Q: The target is acyl carrier protein from Streptococcus.

Target sequence: MTKEDILAKMQKMIVEQLGEDDIEVTMDTNFKDDLGADSITLTEFVINVEDEFDLEILDEEVEDVRTMGQMVDYLYEKTK

Starting antibody Fv: VH: QVQLVESGPGRVKPSQTLSLTCTVSGDSVSKSFYVWNWIRQPAGKELEWIGRIRSRGRTRYNPSLKSRVTISVDRSKNEFSLTLNSVTAADTAVYFCGRGLLTSPIAYWGQGTLVTVSS VL: AIQMTQSPSTLSASVGDRVTITCRASQDIVFFLAWYQQKPGKAPKLLIYDANKLQSGVPTRFSGSGSGTEFTLTISSLQPDDFASYYCQQYLDDVTFGRGTKVEIK

The two are predicted to dock like this:
């Protein structure tokens, strides 16, 4: 799975989770600043990612993630 | 293992309302990452997606059916339901419920239930 | 709505044949494409998801390929159990199924 493929899945997940079809997500998209995510929303997002990718994500592995690109990079390394 | 079972009347008269329930066992309709679908298939014809619902009630419907369709979830009973108003013979089909994920297709299907629309 | 054009509608084949089924989307669906097998009186069974990923428990003779607008399901060596109808499904924007392909004994 390429980083572009992972970003496409992230885009679809965000649209589904937020209910906003118009959201454009890029590698630079900031979860809090651009998507308005609070800690509960981010926790739900990570749970959804674990299930979609069939992964276990430890809190400390993603605690410093702020942007979509950081999440994509993490998932790329876990799925290669 | 998750199981989905459709239930409801096998026959509905024209112009009446079709109502079906999908009972979920072995997992929870309350999980945010599950997407709960209704699909139908007339005898010898193609599959037609009716719509879907998520645990907090957000729905999406097939545009061709949207004016007649309501899908709901009952988290306390671990069920989700389909209501289709003003039915005609064209609504005769096998109705399936199914579970997917936010970015994944429907992997788990019920066995289906035949609903016949006739006088 | 995204339209799915599936071909052929019917194909006749023998055990051991290589079978190819095609699906075309009316717009770019990236890789959000699934393949299902359905036998009479049964629910569809998921074979392939994300265009080319094999669902758990599905025999390796099934494979998927393609991206964007054109997708292919391949059965490398048809078995007696594979005579069935096959459907593609897009899941980029809502859900749309192809019309199906019936694989029959020659």
């Amino acid at each position: 799975m390429t980083k572009e493929d992972i970003l496409a899945k992230m885009q679809k997940m965000i649209v589904e989770q937020l209910g906003e079809d118009d959201i454009e997500v890029t590698m630079d998209t900031n979860f809090k600043d651009d998507l308005g995510a609070d800690s509960i929303t981010l926790t739900e997002f990570v749970i959804n990612v674990e299930d979609e990718f069939d992964l276990e994500i430890l809190d400390e592995e993603v605690e410093d993630v702020r942007t979509m690109g950081q999440m994509v990079d993490y998932l790329y390394e876990k799925t290669k | 293992q998750v199981q989905l079972v459709e239930s409801g009347p096998g026959r509905v008269k024209p112009s009446q309302t079709l109502s079906l329930t999908c009972t979920v066992s072995g997992d929870s309709v309350s999980k945010s990452f599950y997407v709960w679908n209704w699909i139908r298939q007339p005898a010898g014809k193609e599959l037609e997606w009716i719509g879907r619902i998520r645990s907090r009630g957000r729905t999406r419907y097939n545009p061709s059916l949207k004016s007649r369709v309501t899908i709901s979830v009952d988290r306390s009973k671990n069920e989700f339901s389909l209501t289709l108003n003003s039915v005609t013979a064209a609504d005769t089909a096998v109705y399936f419920c199914g579970r997917g994920l936010l970015t994944s297709p429907i992997a788990y299907w019920g066995q289906g239930t035949l609903v016949t629309v006739s006088s | 709505a995204i339209q799915m054009t599936q071909s052929p509608s019917t194909l006749s084949a023998s055990v051991g044949d290589r079978v190819t089924i095609t699906c075309r989307a009316s717009q770019d669906i990236v890789f959000f494409l699934a393949w299902y097998q359905q036998k009479p009186g049964k629910a569809p069974k998921l074979l392939i998801y994300d265009a080319n990923k094999l669902q758990s428990g599905v025999p390796t003779r099934f494979s998927g390929s393609g991206s964007g607008t054109e997708f292919t399901l391949t059965i490398s060596s048809l078995q007696p159990d594979d005579f069935a109808s096959y459907y593609c499904q897009q899941y980029l924007d809502d859900v749309t199924f192809g019309r199906g392909t019936k694989v029959e004994i020659k």

A: Every structure and change in binding described here is a prediction, not a measurement.

Q: With each chain numbered sequentially, what does heavy S32T/T103I do?

A: Computed binding goes down sharply, so the starting design stays the incumbent. Heavy S32 in CDR-H1 hydrogen-bonds to target E44 and N48, while heavy T103 in CDR-H3 bonds to target K9 and E52 through both backbone and side chain. The mutant cannot be placed reliably, leaving its contacts unknown.

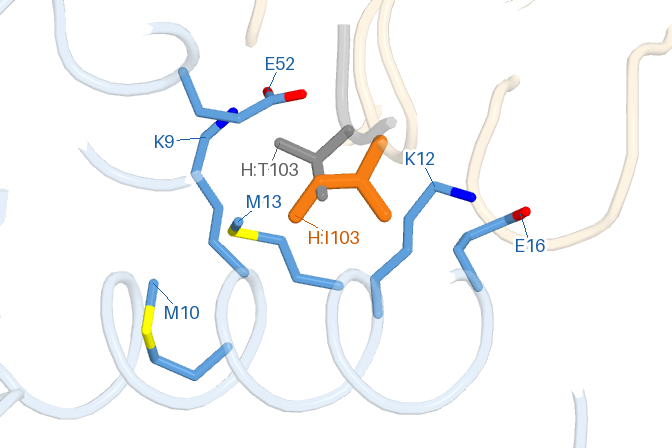
Heavy T103I is overlaid on the earlier pose near target K9, K12, M13 and E52, with the old side chain gray, the new one orange and target residues blue. Only one of the repeated predictions is pictured each time, with dashes for its possible hydrogen bonds; only those that persist from model to model count as bonds in the text.

Q: And heavy T103I alone?

A: It ranks lower than the incumbent, and its pose is also uncertain. Isoleucine keeps threonine's branching but lacks the hydroxyl, which probably suits the charged target K9 and E52. The loss is milder than the double mutant's, suggesting that heavy S32T adds harm in that pairing.

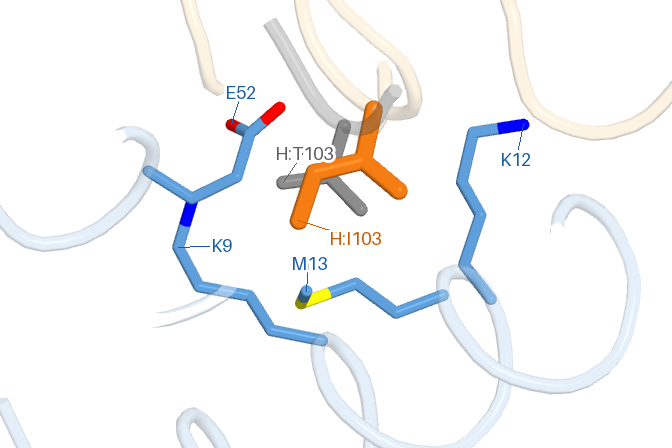
Heavy T103I is shown with target K9, K12, M13 and E52.

Q: How does light V30Y/L92F fare?

A: The predicted effect is strongly negative. Light V30 in CDR-L1 only grazes target A8, and light L92 in CDR-L3 bonds to target K12 through its backbone. Two aromatic rings may be too bulky here, but there is no dependable pose to show it, and neither substitution can be singled out.

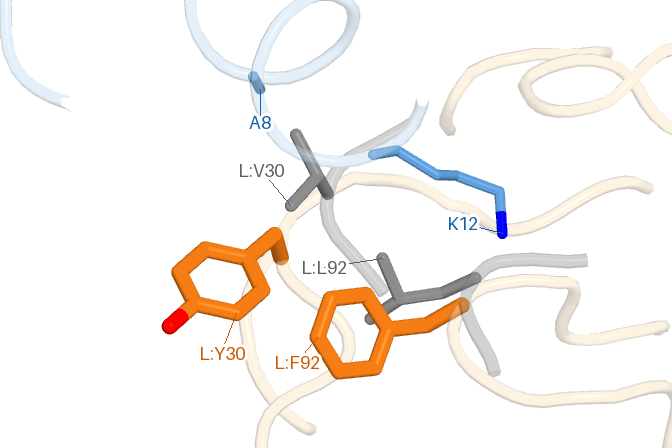
Light V30Y/L92F appears beside target A8 and K12.

Q: What about heavy F33I?

A: This mutant ranks far higher and becomes the incumbent. In CDR-H1, phenylalanine rests against target I47, N48 and D51. Isoleucine keeps the latter two and trades I47 for E52, while heavy S104 gains a backbone hydrogen bond to that same glutamate. The smaller, branched side chain may let the neighboring loops settle better against this helix.

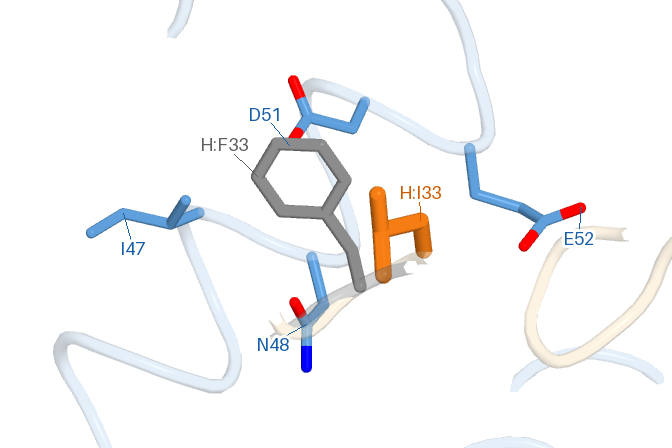
Heavy F33I is drawn with target I47, N48, D51 and E52.

Q: What happens with heavy R60A?

A: Computed binding goes down, so the arginine stays. Heavy R60 in CDR-H2 forms a salt bridge with D21 in a target loop, whereas alanine is short, uncharged and makes no lasting contact. A like-charge approach between heavy R52 and target K12 also disappears, but any relief seems too small to compensate.

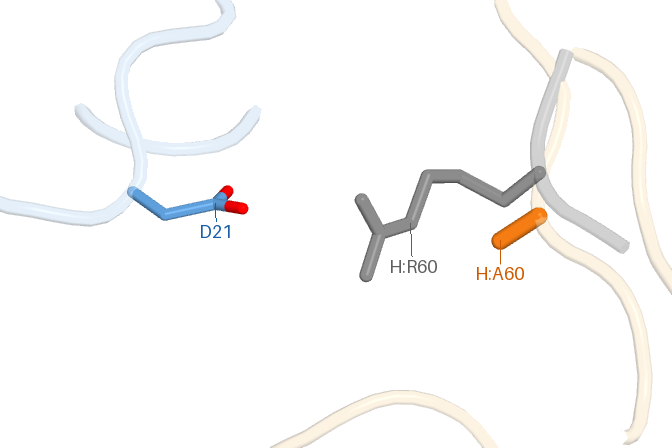
Heavy R60A is shown with target D21.

Q: What is the effect of heavy T103Y?

A: The predicted effect is large and negative. Threonine sits against target K9, K12, M13 and E52 and hydrogen-bonds to K9 and E52. Tyrosine also has a hydroxyl, but carries it at the far end of a bulky ring, probably out of position for those bonds. The mutant has no reliable pose to confirm this.

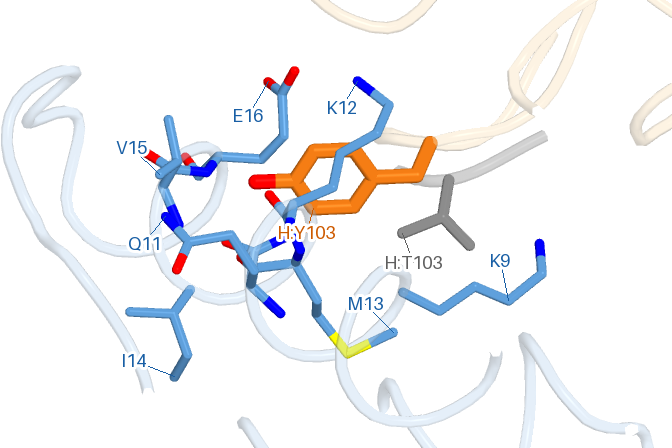
Heavy T103Y is superimposed on the incumbent's pose beside target K9, K12, M13 and E16.

Q: How does light F31N compare?

A: It ranks lower. The CDR-L1 phenylalanine lies across target D5, A8 and K9, while asparagine merely brushes D5. Heavy S32 also stops packing against target E44. A broad ring probably suits this helix because alanine and the carbon stem of lysine offer a nonpolar surface amid the charges.

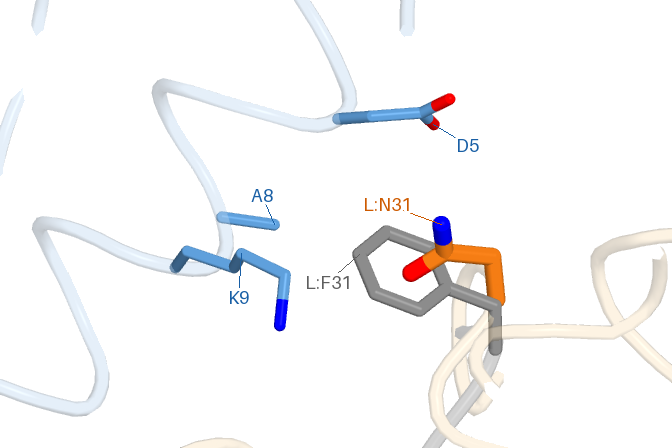
Light F31N appears with target D5, A8 and K9.

Q: What comes of heavy R58L/L102M?

A: The predicted effect is positive, and both substitutions enter the incumbent. In CDR-H2, heavy R58 leans on target G19, while leucine only skims E16 and G19. In CDR-H3, heavy M102 keeps leucine's contacts with target E16, N48 and E52, reaches M13 and Q17, and adds a backbone hydrogen bond to K12. Heavy R52 is no longer close to target K12, and heavy S104 loses its backbone bond to target E52. Methionine's flexible reach is a plausible explanation, but neither substitution is tested alone.

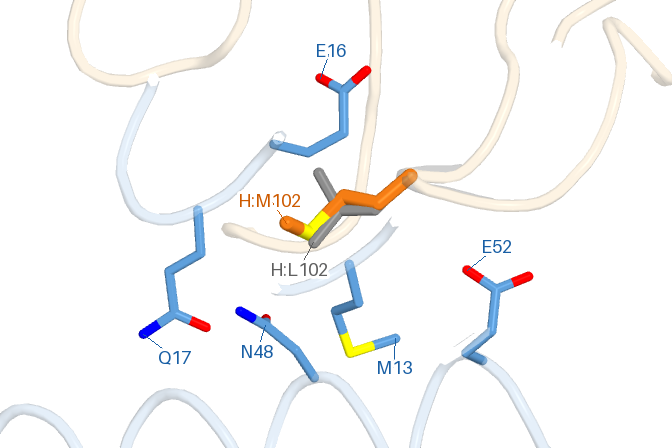
Heavy L102M is shown among target M13, E16, Q17, N48 and E52.

Q: And heavy T103K/light D50W?

A: Computed binding goes down steeply. Heavy T103 loses its hydroxyl, and light D50 in CDR-L2 loses the charge that pairs with target K9. The new lysine might also be repelled by target K9 and K12. No trustworthy pose emerges, so these are inferences from the old contacts.

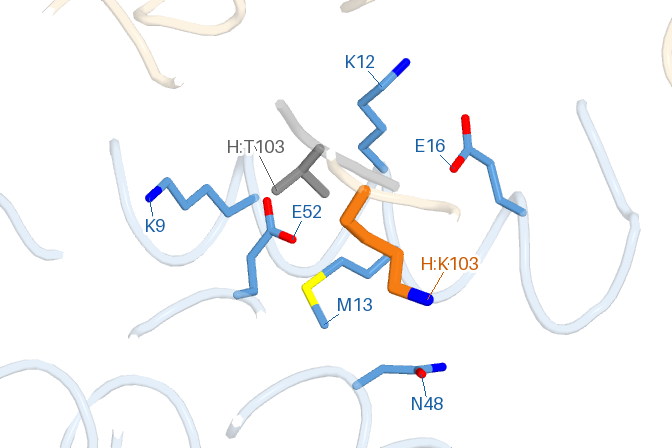
Heavy T103K is drawn near target K9, K12, M13 and E52.

Q: Where does heavy K31N/M102H rank?

A: Far lower than the incumbent. Asparagine cannot maintain the salt bridge from heavy K31 in CDR-H1 to target D51. Histidine's rigid, polar ring may also fit poorly where methionine extends among target M13, E16, Q17 and N48. The mutant's placement is unresolved, as is each substitution's share of the loss.

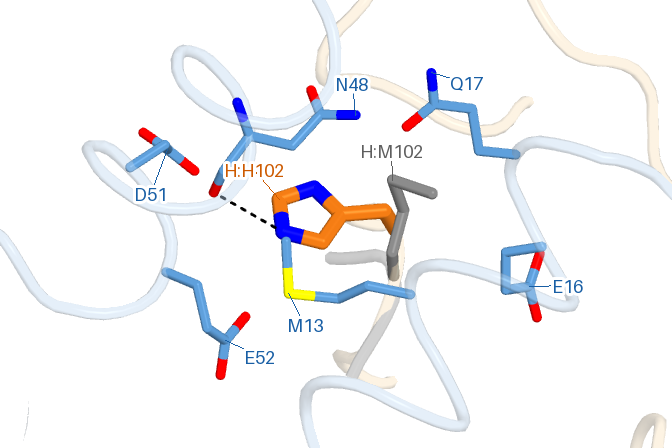
Heavy M102H appears near target M13, E16, Q17 and N48.

Q: What does heavy L58N do?

A: The predicted effect is about neutral, and the incumbent keeps leucine. Its contact with target E16 and G19 is marginal, and asparagine finds no consistent partner. This position seems to contribute little with either residue.

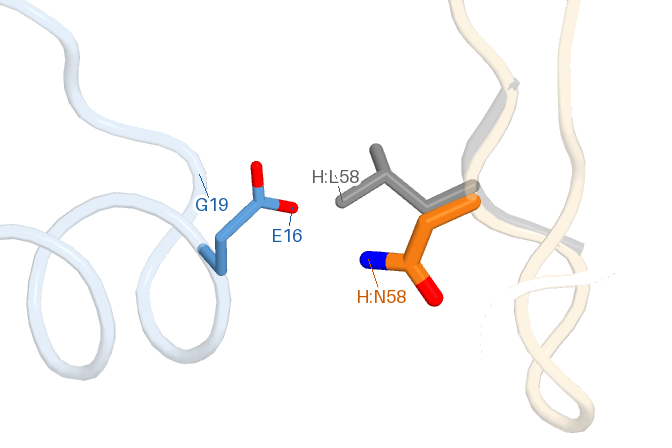
Heavy L58N is shown with target E16 and G19.

Q: How about heavy R52L/light F31Y?

A: Computed binding goes down. Leucine gives up the salt bridge from heavy R52 in CDR-H2 to target E16, although heavy R54 now pairs with that glutamate. Light Y31 preserves the ring's packing and adds a hydrogen bond to the backbone of target D5. Meanwhile, heavy I33 loses contact with target E52, and heavy M102 with target M13. The losses appear to outweigh the gains, but tyrosine's own effect remains unknown.

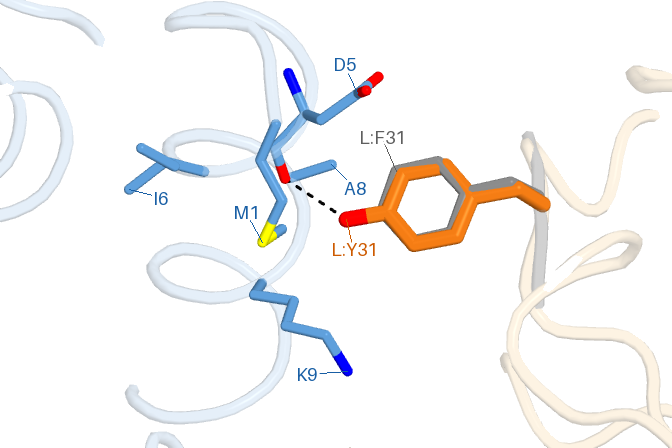
Light F31Y is drawn beside target D5, A8 and K9.

Q: What is the result for heavy T103L?

A: It ranks far lower. Leucine still nestles against target K9, K12, M13 and E52, but of threonine's hydrogen bonds only the backbone one to E52 survives. Bonds from heavy S32 to target E44 and heavy S104 to target E52 also vanish, along with heavy M102's contact with target Q17. Nonpolar packing apparently cannot replace the polar network.

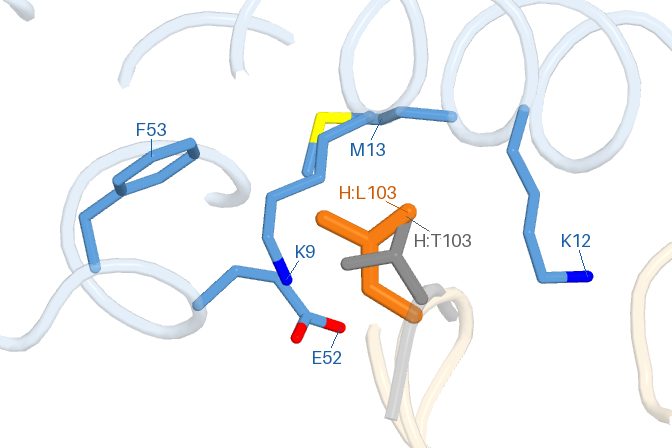
Heavy T103L appears with target K9, K12, M13, E52 and F53.

Q: And heavy R56N?

A: Computed binding goes up, making this mutant the incumbent. Heavy R56 in CDR-H2 has a salt bridge to target E44, while asparagine makes no persistent contact, and heavy M102 loses touch with target M13. These changes are all losses, so the contacts do not explain the gain.

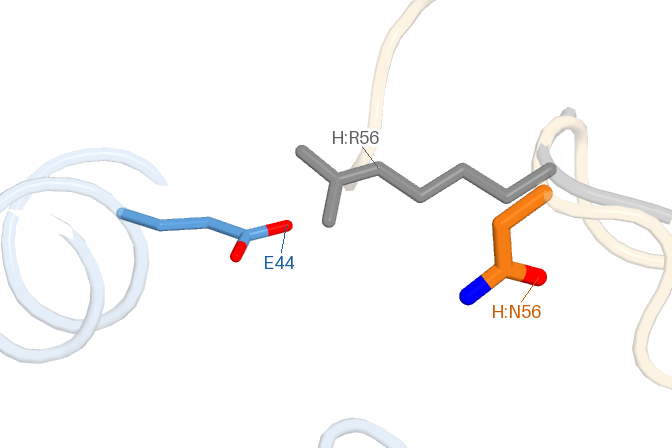
Heavy R56N is shown with target E44.

Q: How does heavy I33T fare?

A: The predicted effect is negative. Threonine still sits against target N48 and D51, but swaps packing against E52 for a hydrogen bond and loses the backbone bond to N48. Light L92 gains a backbone bond to target K12, while heavy M102 loses target Q17 and heavy S104 its bond to target E52. The new hydroxyl may compete with that serine, making a nonpolar side chain preferable here.

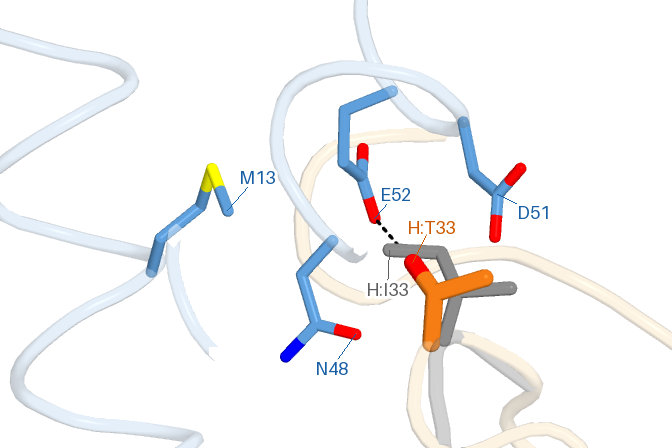
Heavy I33T is drawn with target M13, N48, D51 and E52.

Q: What does heavy T103Y do in this incumbent?

A: Computed binding again goes down by a wide margin, with no credible pose. The incumbent's threonine still bonds to target K9 and E52, and the intervening substitutions apparently do nothing to accommodate a large ring.

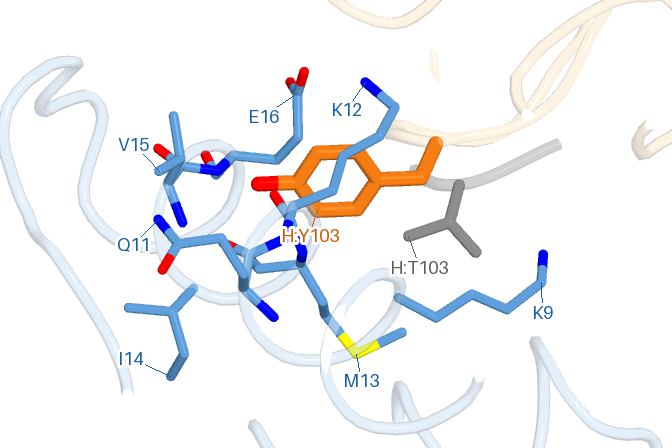
Heavy T103Y is overlaid on the incumbent's pose near target K9, K12, M13 and E16.

Q: What about light D50Y?

A: The predicted effect is strongly negative. Tyrosine lies against target K9 and hydrogen-bonds to E52, but forfeits aspartate's salt bridge to K9. Across the interface, heavy K31 loses its salt bridge to target D51, heavy S32 its bond to target E44, and heavy I33 its backbone bond to target N48. The substitution may shift the whole antibody as well as remove a useful charge.

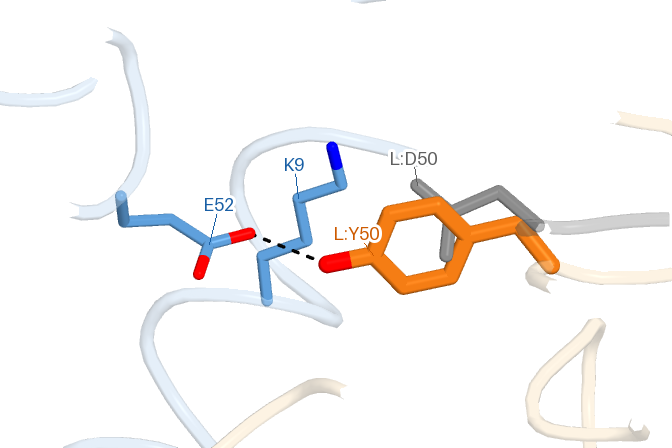
Light D50Y appears beside target K9 and E52.

Q: Which design is best overall?

A: The one carrying heavy F33I/R56N/R58L/L102M, with the light chain unchanged. It ranks far higher than the start, and its interface is predicted with confidence.

Final sequence: VH: QVQLVESGPGRVKPSQTLSLTCTVSGDSVSKSIYVWNWIRQPAGKELEWIGRIRSNGLTRYNPSLKSRVTISVDRSKNEFSLTLNSVTAADTAVYFCGRGLMTSPIAYWGQGTLVTVSS VL: AIQMTQSPSTLSASVGDRVTITCRASQDIVFFLAWYQQKPGKAPKLLIYDANKLQSGVPTRFSGSGSGTEFTLTISSLQPDDFASYYCQQYLDDVTFGRGTKVEIK

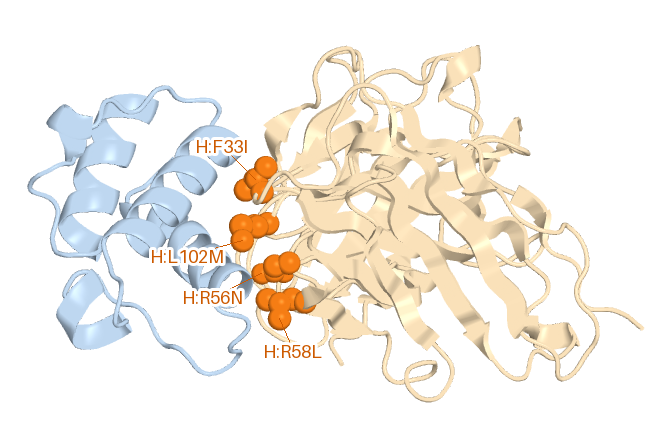
The whole final complex has the target in pale blue, the binder in pale orange and the side chains of heavy F33I/R56N/R58L/L102M as orange spheres.

Q: What does this target want from a binder?

A: The predictions favor threonine at heavy 103, small and able to hydrogen-bond to target K9 and E52. Around it, they prefer a compact nonpolar isoleucine at heavy 33 and an aromatic ring at light 31. Flexible methionine appears to suit heavy 102, though its evidence comes from double mutants.

They also favor complementary charges, especially light D50 against target K9 and heavy R60 against target D21. Heavy K31 and R52 may help similarly, but are only changed alongside other residues. Not every salt bridge is worth keeping, since heavy 56 ranks higher as asparagine. The changes to avoid, by these predictions, are larger side chains at heavy 103, aromatics at light 50, and small polar replacements at heavy 33 or light 31.